The target is a Nudix hydrolase domain-containing protein from Actinomycetota. Its site combines a strand surface (Trp8, Ile9, Thr10, Gly14, Val16, Trp18) with loop residues, including Trp47, Val48, His49, Leu123 and Glu124.

Target sequence: MPGSGDGWITLASGRVMWGRYGAAGLLLCHRDDKATDRVLLARRAHWVHGGNGLWSVPGGAIDAEESPVEAALREFDEEIGAVPPGWRLAGIHEVVVEPGVWSYHTCCAFVDERPHYDATLSLENDEAQWWTIDELTDLPLFGPFEDALPDLLRILTAER

The starting design, a 93-residue helical minibinder: SDDHFDIFSALVPQARELMEMLRRRQRKARRSNDDDDDEDEALIKKIVKKIIHILRMMADLIELLAANGMSPEDVEAMAATLEEVIDEFAEMQ

In silico complex, binder last:
Amino acid sequence: MPGSGDGWITLASGRVMWGRYGAAGLLLCHRDDKATDRVLLARRAHWVHGGNGLWSVPGGAIDAEESPVEAALREFDEEIGAVPPGWRLAGIHEVVVEPGVWSYHTCCAFVDERPHYDATLSLENDEAQWWTIDELTDLPLFGPFEDALPDLLRILTAER
Amino acid sequence: SDDHFDIFSALVPQARELMEMLRRRQRKARRSNDDDDDEDEALIKKIVKKIIHILRMMADLIELLAANGMSPEDVEAMAATLEEVIDEFAEMQ
């Protein structure tokens, strides 16, 4: 029986990380008929310390025997709401913190619709919105997401 | 490094903010006795689950840090803080 990924682990550096099997998040992208991309981000709730009020990709700890995509989909459903049917994976970006031990994965996927998620948000998120890529420059972004953004955009752009 | 204390210290106010949210929702539900109470009860359950999750994160972190050689004095201080937060939560039940 697969177990929860909830838990602290200690890296070789002595650093402590949440998530026994790493973490994954889901970056949904909608491309309209004019080839304008919009991505779904969530704003971290006011009570969350460390990045409260910052926009990021929803995600969390990977459970045992769960793929990063399975974790990303599960966490999105738990935190944001239903992923539109017909989604397709564009690619996975991995930030390796310690090889073979801990990484976080951003799973980039395309969808054919843009639901409004205001009614289904978990307590960890104050807001979820679809933003064009140009609009991201005006948002206060969670640092790790901002650092990954050039690589994430390359994944989305490579997908036609 | 001392980022372990920072992690623990950040969990305390998160638990306390959720407890304040819980207190406000419990007062609202007590005054109202209609269909809005089902939504309030569902929200109350979600808040309680999140508080318990954070308390477990704090407890597990203390055990990990103790096993990794953190001083007994620091372990005792963190445990006392966790016990205080647990007592605060218990008073709300």

Its first two helices face the site. All structures and outcomes here come from computer models of the complex, not from measurements. Each step mutates the best design so far, which I call the template.

The first step, Glu17 to Lys with Lys46 to Phe, is predicted to be severely damaging. In the template, Glu17 rests against the target's Trp47 and Lys46 grazes its Leu123. The variant has no reliable binding pose, so neither the charge reversal nor the new ring can be singled out.

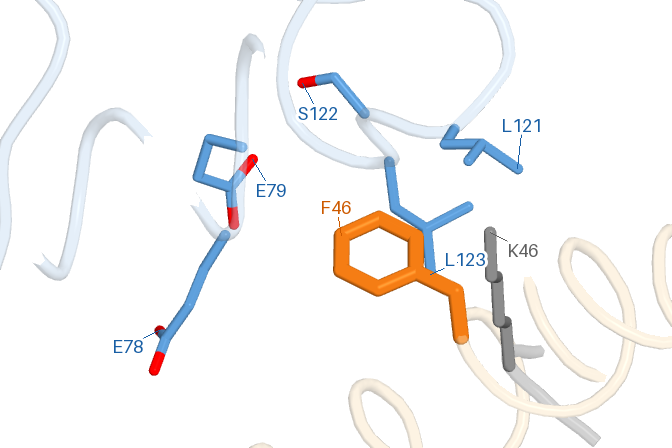
Lys46 to Phe near the target's Glu78, Glu79 and Leu121 to Leu123, with the old side chain gray, the new one orange and target residues blue. Each close-up shows one of several predicted models, with close polar atoms joined by dashes; a bond that most other predictions lack is treated as absent in the text.

Arg24 to Glu with Leu64 to His is predicted to be advantageous and becomes the template. Leu64 lay against the target's Trp8 and Val16; histidine keeps Trp8, reaches Ile9 and hydrogen-bonds to Thr10. The binder's Asn68 loses its own bond to Thr10, while Ile7 picks up Val16. Position 24 makes no lasting contact, so the likelier contributor is histidine, whose ring can both pack and hydrogen-bond.

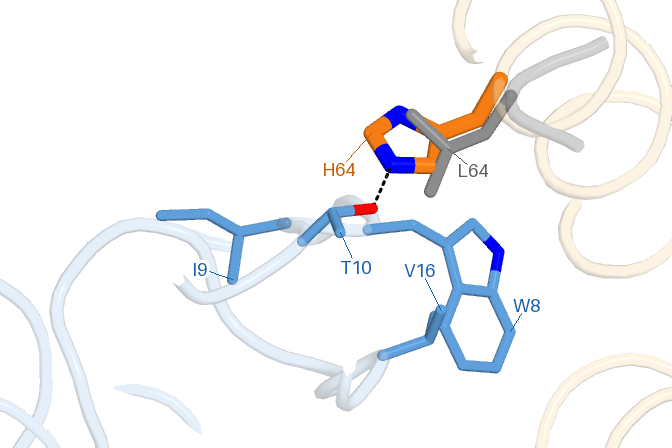
Leu64 to His with the target's Trp8, Ile9, Thr10 and Val16.

Combining His4 to Gln, Leu18 to Met and Leu65 to Lys is predicted to be very damaging. Met18 adds the target's Leu123 to its Trp47 contact, but Gln4 only brushes the Val16 that histidine packed against, and the binder's Lys50 leaves Trp47. Lys65 also puts a charge near the nonpolar Val16. These costs may outweigh the added contact.

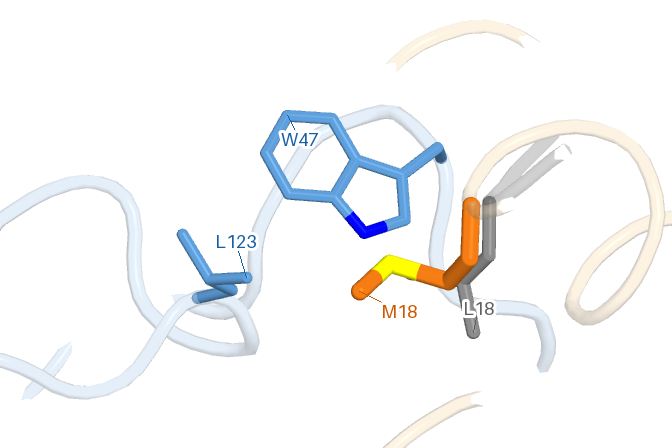
Leu18 to Met with the target's Trp47 and Leu123.

The prediction for Gln14 to Arg, Met57 to Ser and Leu61 to Val is heavily damaging, with no dependable pose. In the template, Gln14 lies along the target's Trp47, Val48 and His49 and hydrogen-bonds to the His49 backbone. Met57 covers Trp8 and Trp18, and Leu61 also meets Trp8. Shrinking both plausibly uncovers those rings, though the long, charged arginine could contribute.

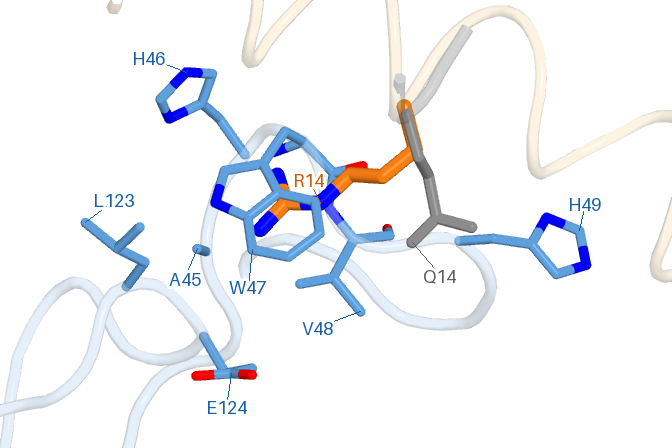
Gln14 to Arg, overlaid on the template's pose, with the target's Ala45 to His49, Leu123 and Glu124.

Next come Lys46 to Phe, Ile47 to Asn and Leu61 to Met, together predicted to be strongly damaging. Phe46 now packs along the target's Leu121, Ser122 and Leu123, Asn47 still meets Leu123, and Met61 keeps Trp8. The binder's Lys50 even gains a salt bridge to Glu79, but it leaves Trp47, and Gln14 stops packing against His49. Those losses, or a polar asparagine against leucine, could be responsible.

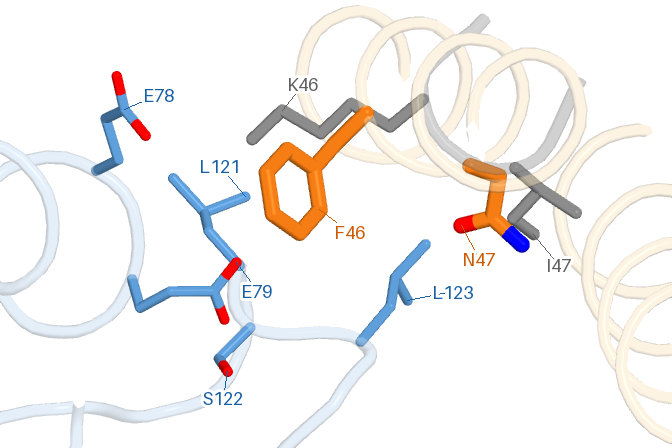
Lys46 to Phe and Ile47 to Asn with the target's Glu78, Glu79 and Leu121 to Leu123.

With Ile7 to Met, His53 to Ala and Leu61 to Ala, the predicted effect is severely damaging, and the binder's placement becomes uncertain. Ile7 and Leu61 both sat against the target's Trp8, with Ile7 also on Val16, whereas His53 only skimmed Asp6 and Trp18. Disturbed packing around Trp8 seems the likeliest cause.

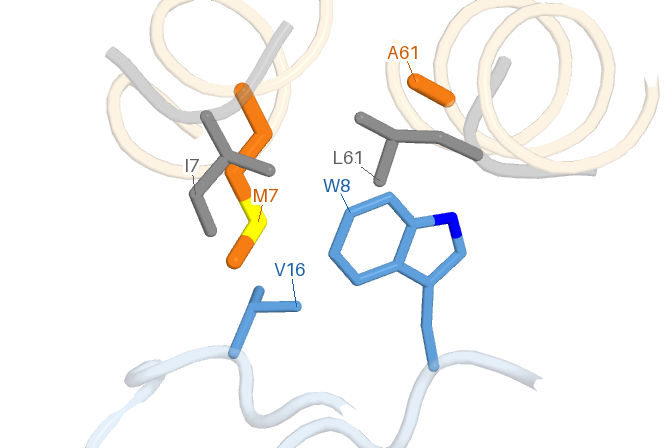
Ile7 to Met and Leu61 to Ala with the target's Trp8 and Val16.

Pro13 to Ser, Lys50 to Leu and Ala80 to Arg are predicted to be advantageous as a set, and all are carried forward. Leu50 gives up lysine's salt bridge to the target's Glu124 but packs against Trp47, Leu123 and Glu124, and the binder's Leu43 now reaches Leu123 too. This largely hydrophobic patch may suit leucine better than a charge. Ser13 only grazes His49, though removing proline could steady the helix, and Arg80 makes no stable contact.

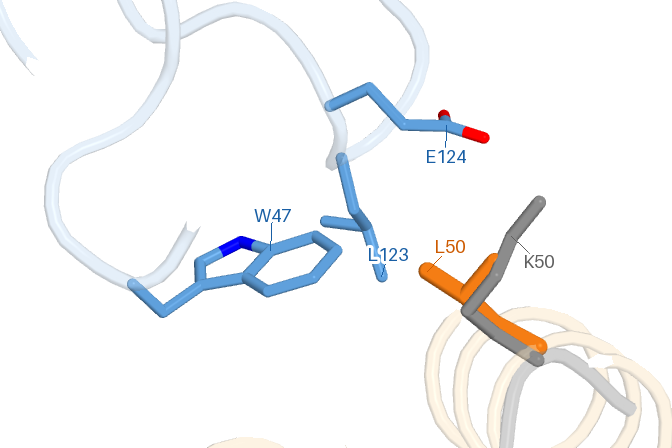
Lys50 to Leu with the target's Trp47, Leu123 and Glu124.

Changing Asp3 to Glu, Leu11 to Phe and Leu61 to Gln is predicted to be highly damaging and leaves no trustworthy pose. Asp3 was marginal, near the target's Arg15 and Val16, but both leucines packed against Trp8. A bulkier ring and a polar amide may fit poorly there.

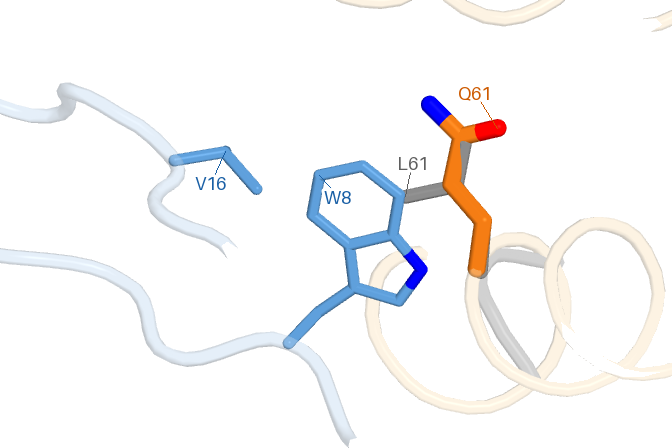
Leu61 to Gln with the target's Trp8 and Val16.

Leu43 to Ile, Asp60 to Thr and His64 to Tyr also come out as very damaging in the prediction. Ile43 retains little of leucine's contact with the target's Leu123. Tyr64 loses histidine's hydrogen bond to the Trp8 backbone, but keeps the packing and bonds to Thr10 and its backbone, while Thr60 gains a bond to Trp8. These mixed changes do not readily explain so large a drop.

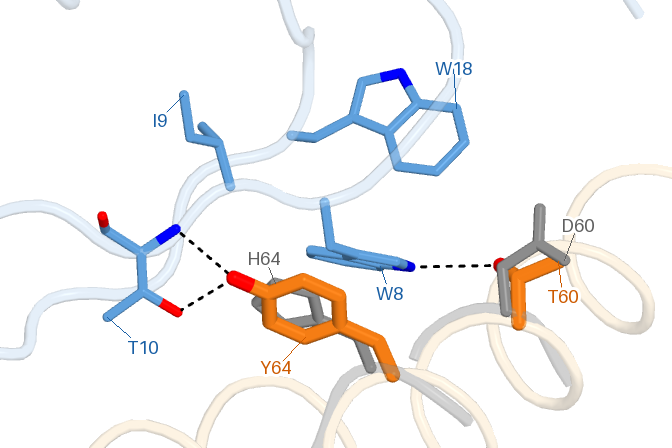
His64 to Tyr and Asp60 to Thr with the target's Trp8, Ile9, Thr10 and Trp18.

A severely damaging effect is predicted for Ile7 to Tyr, Leu18 to Phe and Leu65 to Glu, again without a credible pose. Ile7 sat against the target's Trp8 and Val16, Leu18 against Trp47, and Leu65 at the fringe of Val16. Aromatic rings may crowd these spots, and glutamate brings charge toward a nonpolar surface.

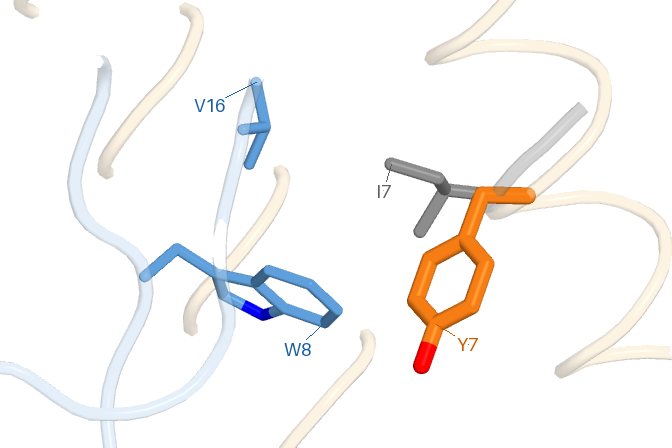
Ile7 to Tyr with the target's Trp8 and Val16.

Gln14 to Glu, Ile51 to Thr and His53 to Arg are jointly predicted to be advantageous, giving a new template. Glu14 preserves glutamine's contacts with the target's Trp47, Val48 and His49, including the backbone hydrogen bond, and position 51 still has no stable partner. Arg53 trades faint contacts with Asp6 and Trp18 for a salt bridge to Glu124. That is the most visible gain, plausibly restoring the charge pairing given up at position 50.

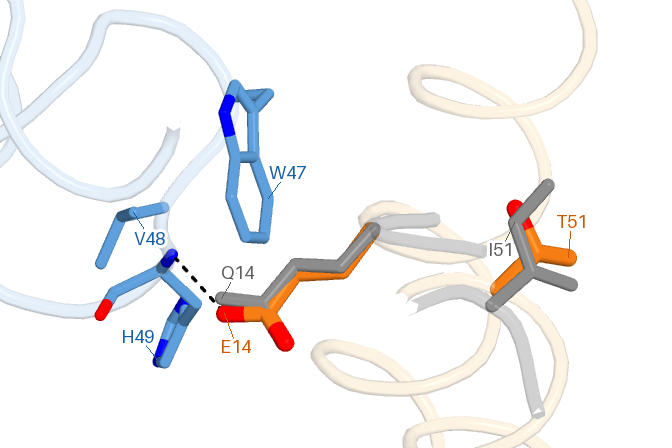
Gln14 to Glu and Ile51 to Thr with the target's Trp47, Val48 and His49.

Pairing Glu14 to Asp with Met57 to Trp is predicted to be strongly damaging. The shorter Asp14 keeps its backbone hydrogen bond but stops packing against the target's His49, which the binder's Ser13 takes up. Trp57 keeps Trp18 and the backbone bond to Trp8, yet no longer packs against Trp8, perhaps because the rigid ring cannot span both as methionine does. New contacts from the binder's Asp3 to Val16 and Ile54 to Trp47 apparently do not compensate.

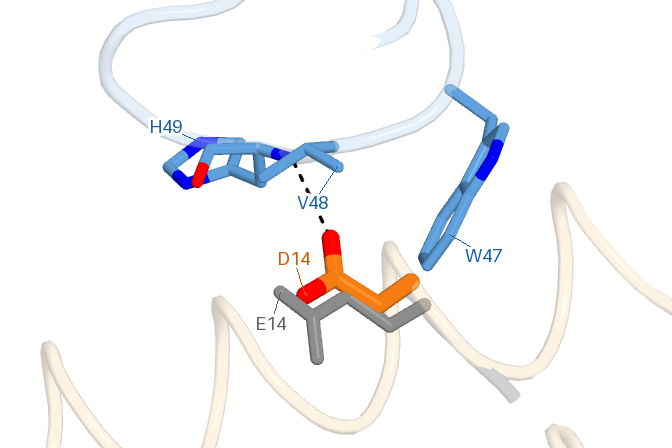
Glu14 to Asp with the target's Trp47, Val48 and His49.

Asp3 to Pro with His4 to Pro is predicted to be tolerated, with essentially no change, so the template stays. Position 3 has no regular partner either way, and Pro4 loosens the contact with the target's Val16. Prolines are often accommodated at the start of a helix, and this contact looks dispensable.

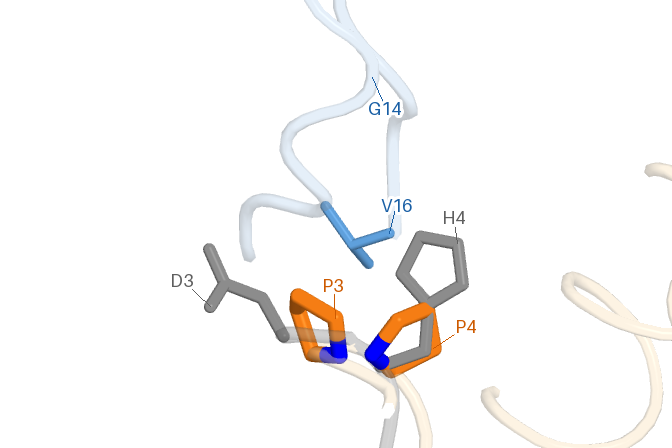
Asp3 to Pro and His4 to Pro with the target's Gly14 and Val16.

Glu14 to Asp, this time with Lys49 to Ala, is predicted to be tolerated but no better, and is not kept. Asp14 stops packing against the target's Val48 and His49 but holds Trp47 and the backbone bond, while Ser13 again covers His49. The binder's position 49 makes no lasting contact. This points to Met57 to Trp as the main problem in the earlier pair.

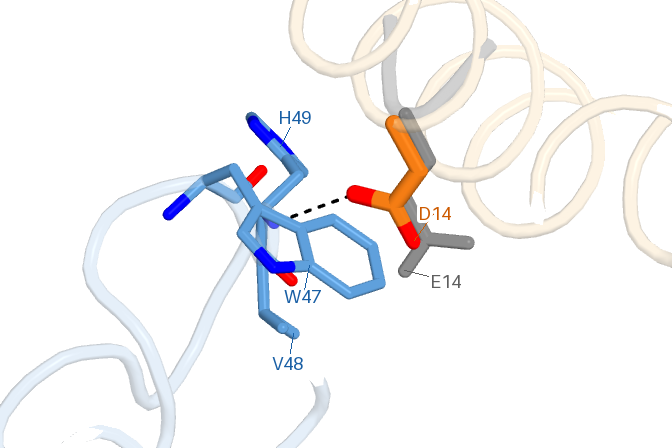
Glu14 to Asp beside the target's Trp47, Val48 and His49.

For Lys46 to Leu, Asp60 to Gln and Leu61 to Trp, the prediction is heavily damaging, with no well-defined pose. Lys46 and Asp60 only skimmed the target's Leu123 and Trp8, respectively, whereas Leu61 packed directly against Trp8. Tryptophan may be too large for that spot.

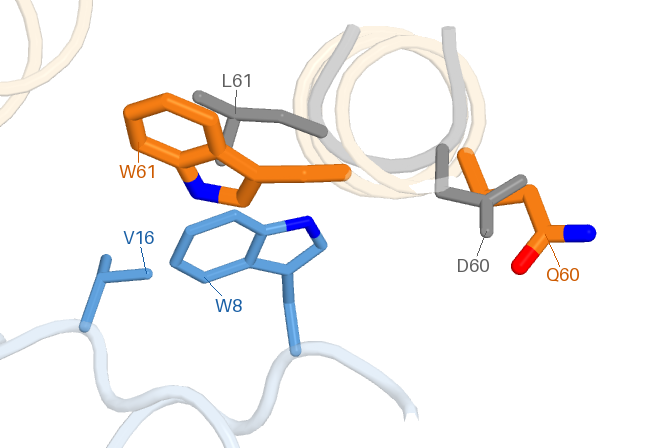
Leu61 to Trp and Asp60 to Gln, overlaid on the template's pose, with the target's Trp8 and Val16.

The best design overall carries Pro13 to Ser, Gln14 to Glu, Arg24 to Glu, Lys50 to Leu, Ile51 to Thr, His53 to Arg, Leu64 to His and Ala80 to Arg. It is predicted to bind far better than the start, with a confidently modelled interface.

Its sequence: SDDHFDIFSALVSEARELMEMLRERQRKARRSNDDDDDEDEALIKKIVKLTIRILRMMADLIEHLAANGMSPEDVEAMARTLEEVIDEFAEMQ

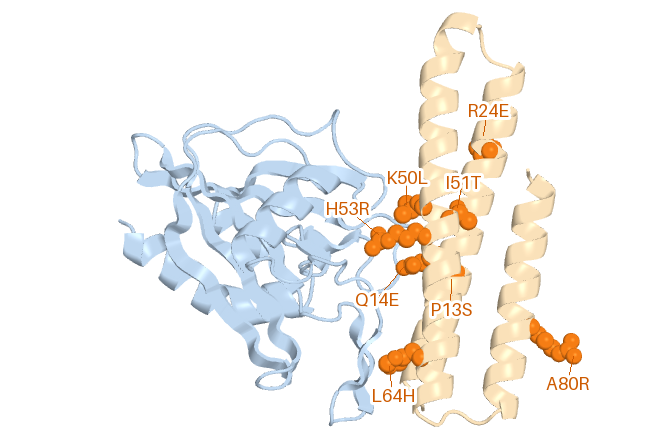
The final complex, with the target pale blue, the binder pale orange and side chains that differ from the start as orange spheres.

The predictions favor a binder that covers the target's Trp8 and Trp47 with medium-sized aliphatic side chains. Around Trp8, that means Ile7, Leu11, Leu61 and Met57, which also spans Trp18. Every variant replacing Leu61 fares much worse, whether the substitute is smaller, larger, polar or methionine, although other mutations always come with it. On the loop side, Leu18, Met21 and Leu50 cover Trp47, while Leu43 and Leu50 meet Leu123.

The favored polar contacts border this packing: histidine at binder position 64 bonding to Thr10 and the Trp8 backbone, glutamate or a similar hydrogen-bond acceptor at 14 facing the His49 backbone, and arginine at 53 pairing with Glu124. Positions 3 and 4 look forgiving. The models argue against bulky aromatics at 7, 11, 18, 57 and 61, and against shrinking the side chains over Trp8 or making them polar, though all of this is inferred from combined mutations.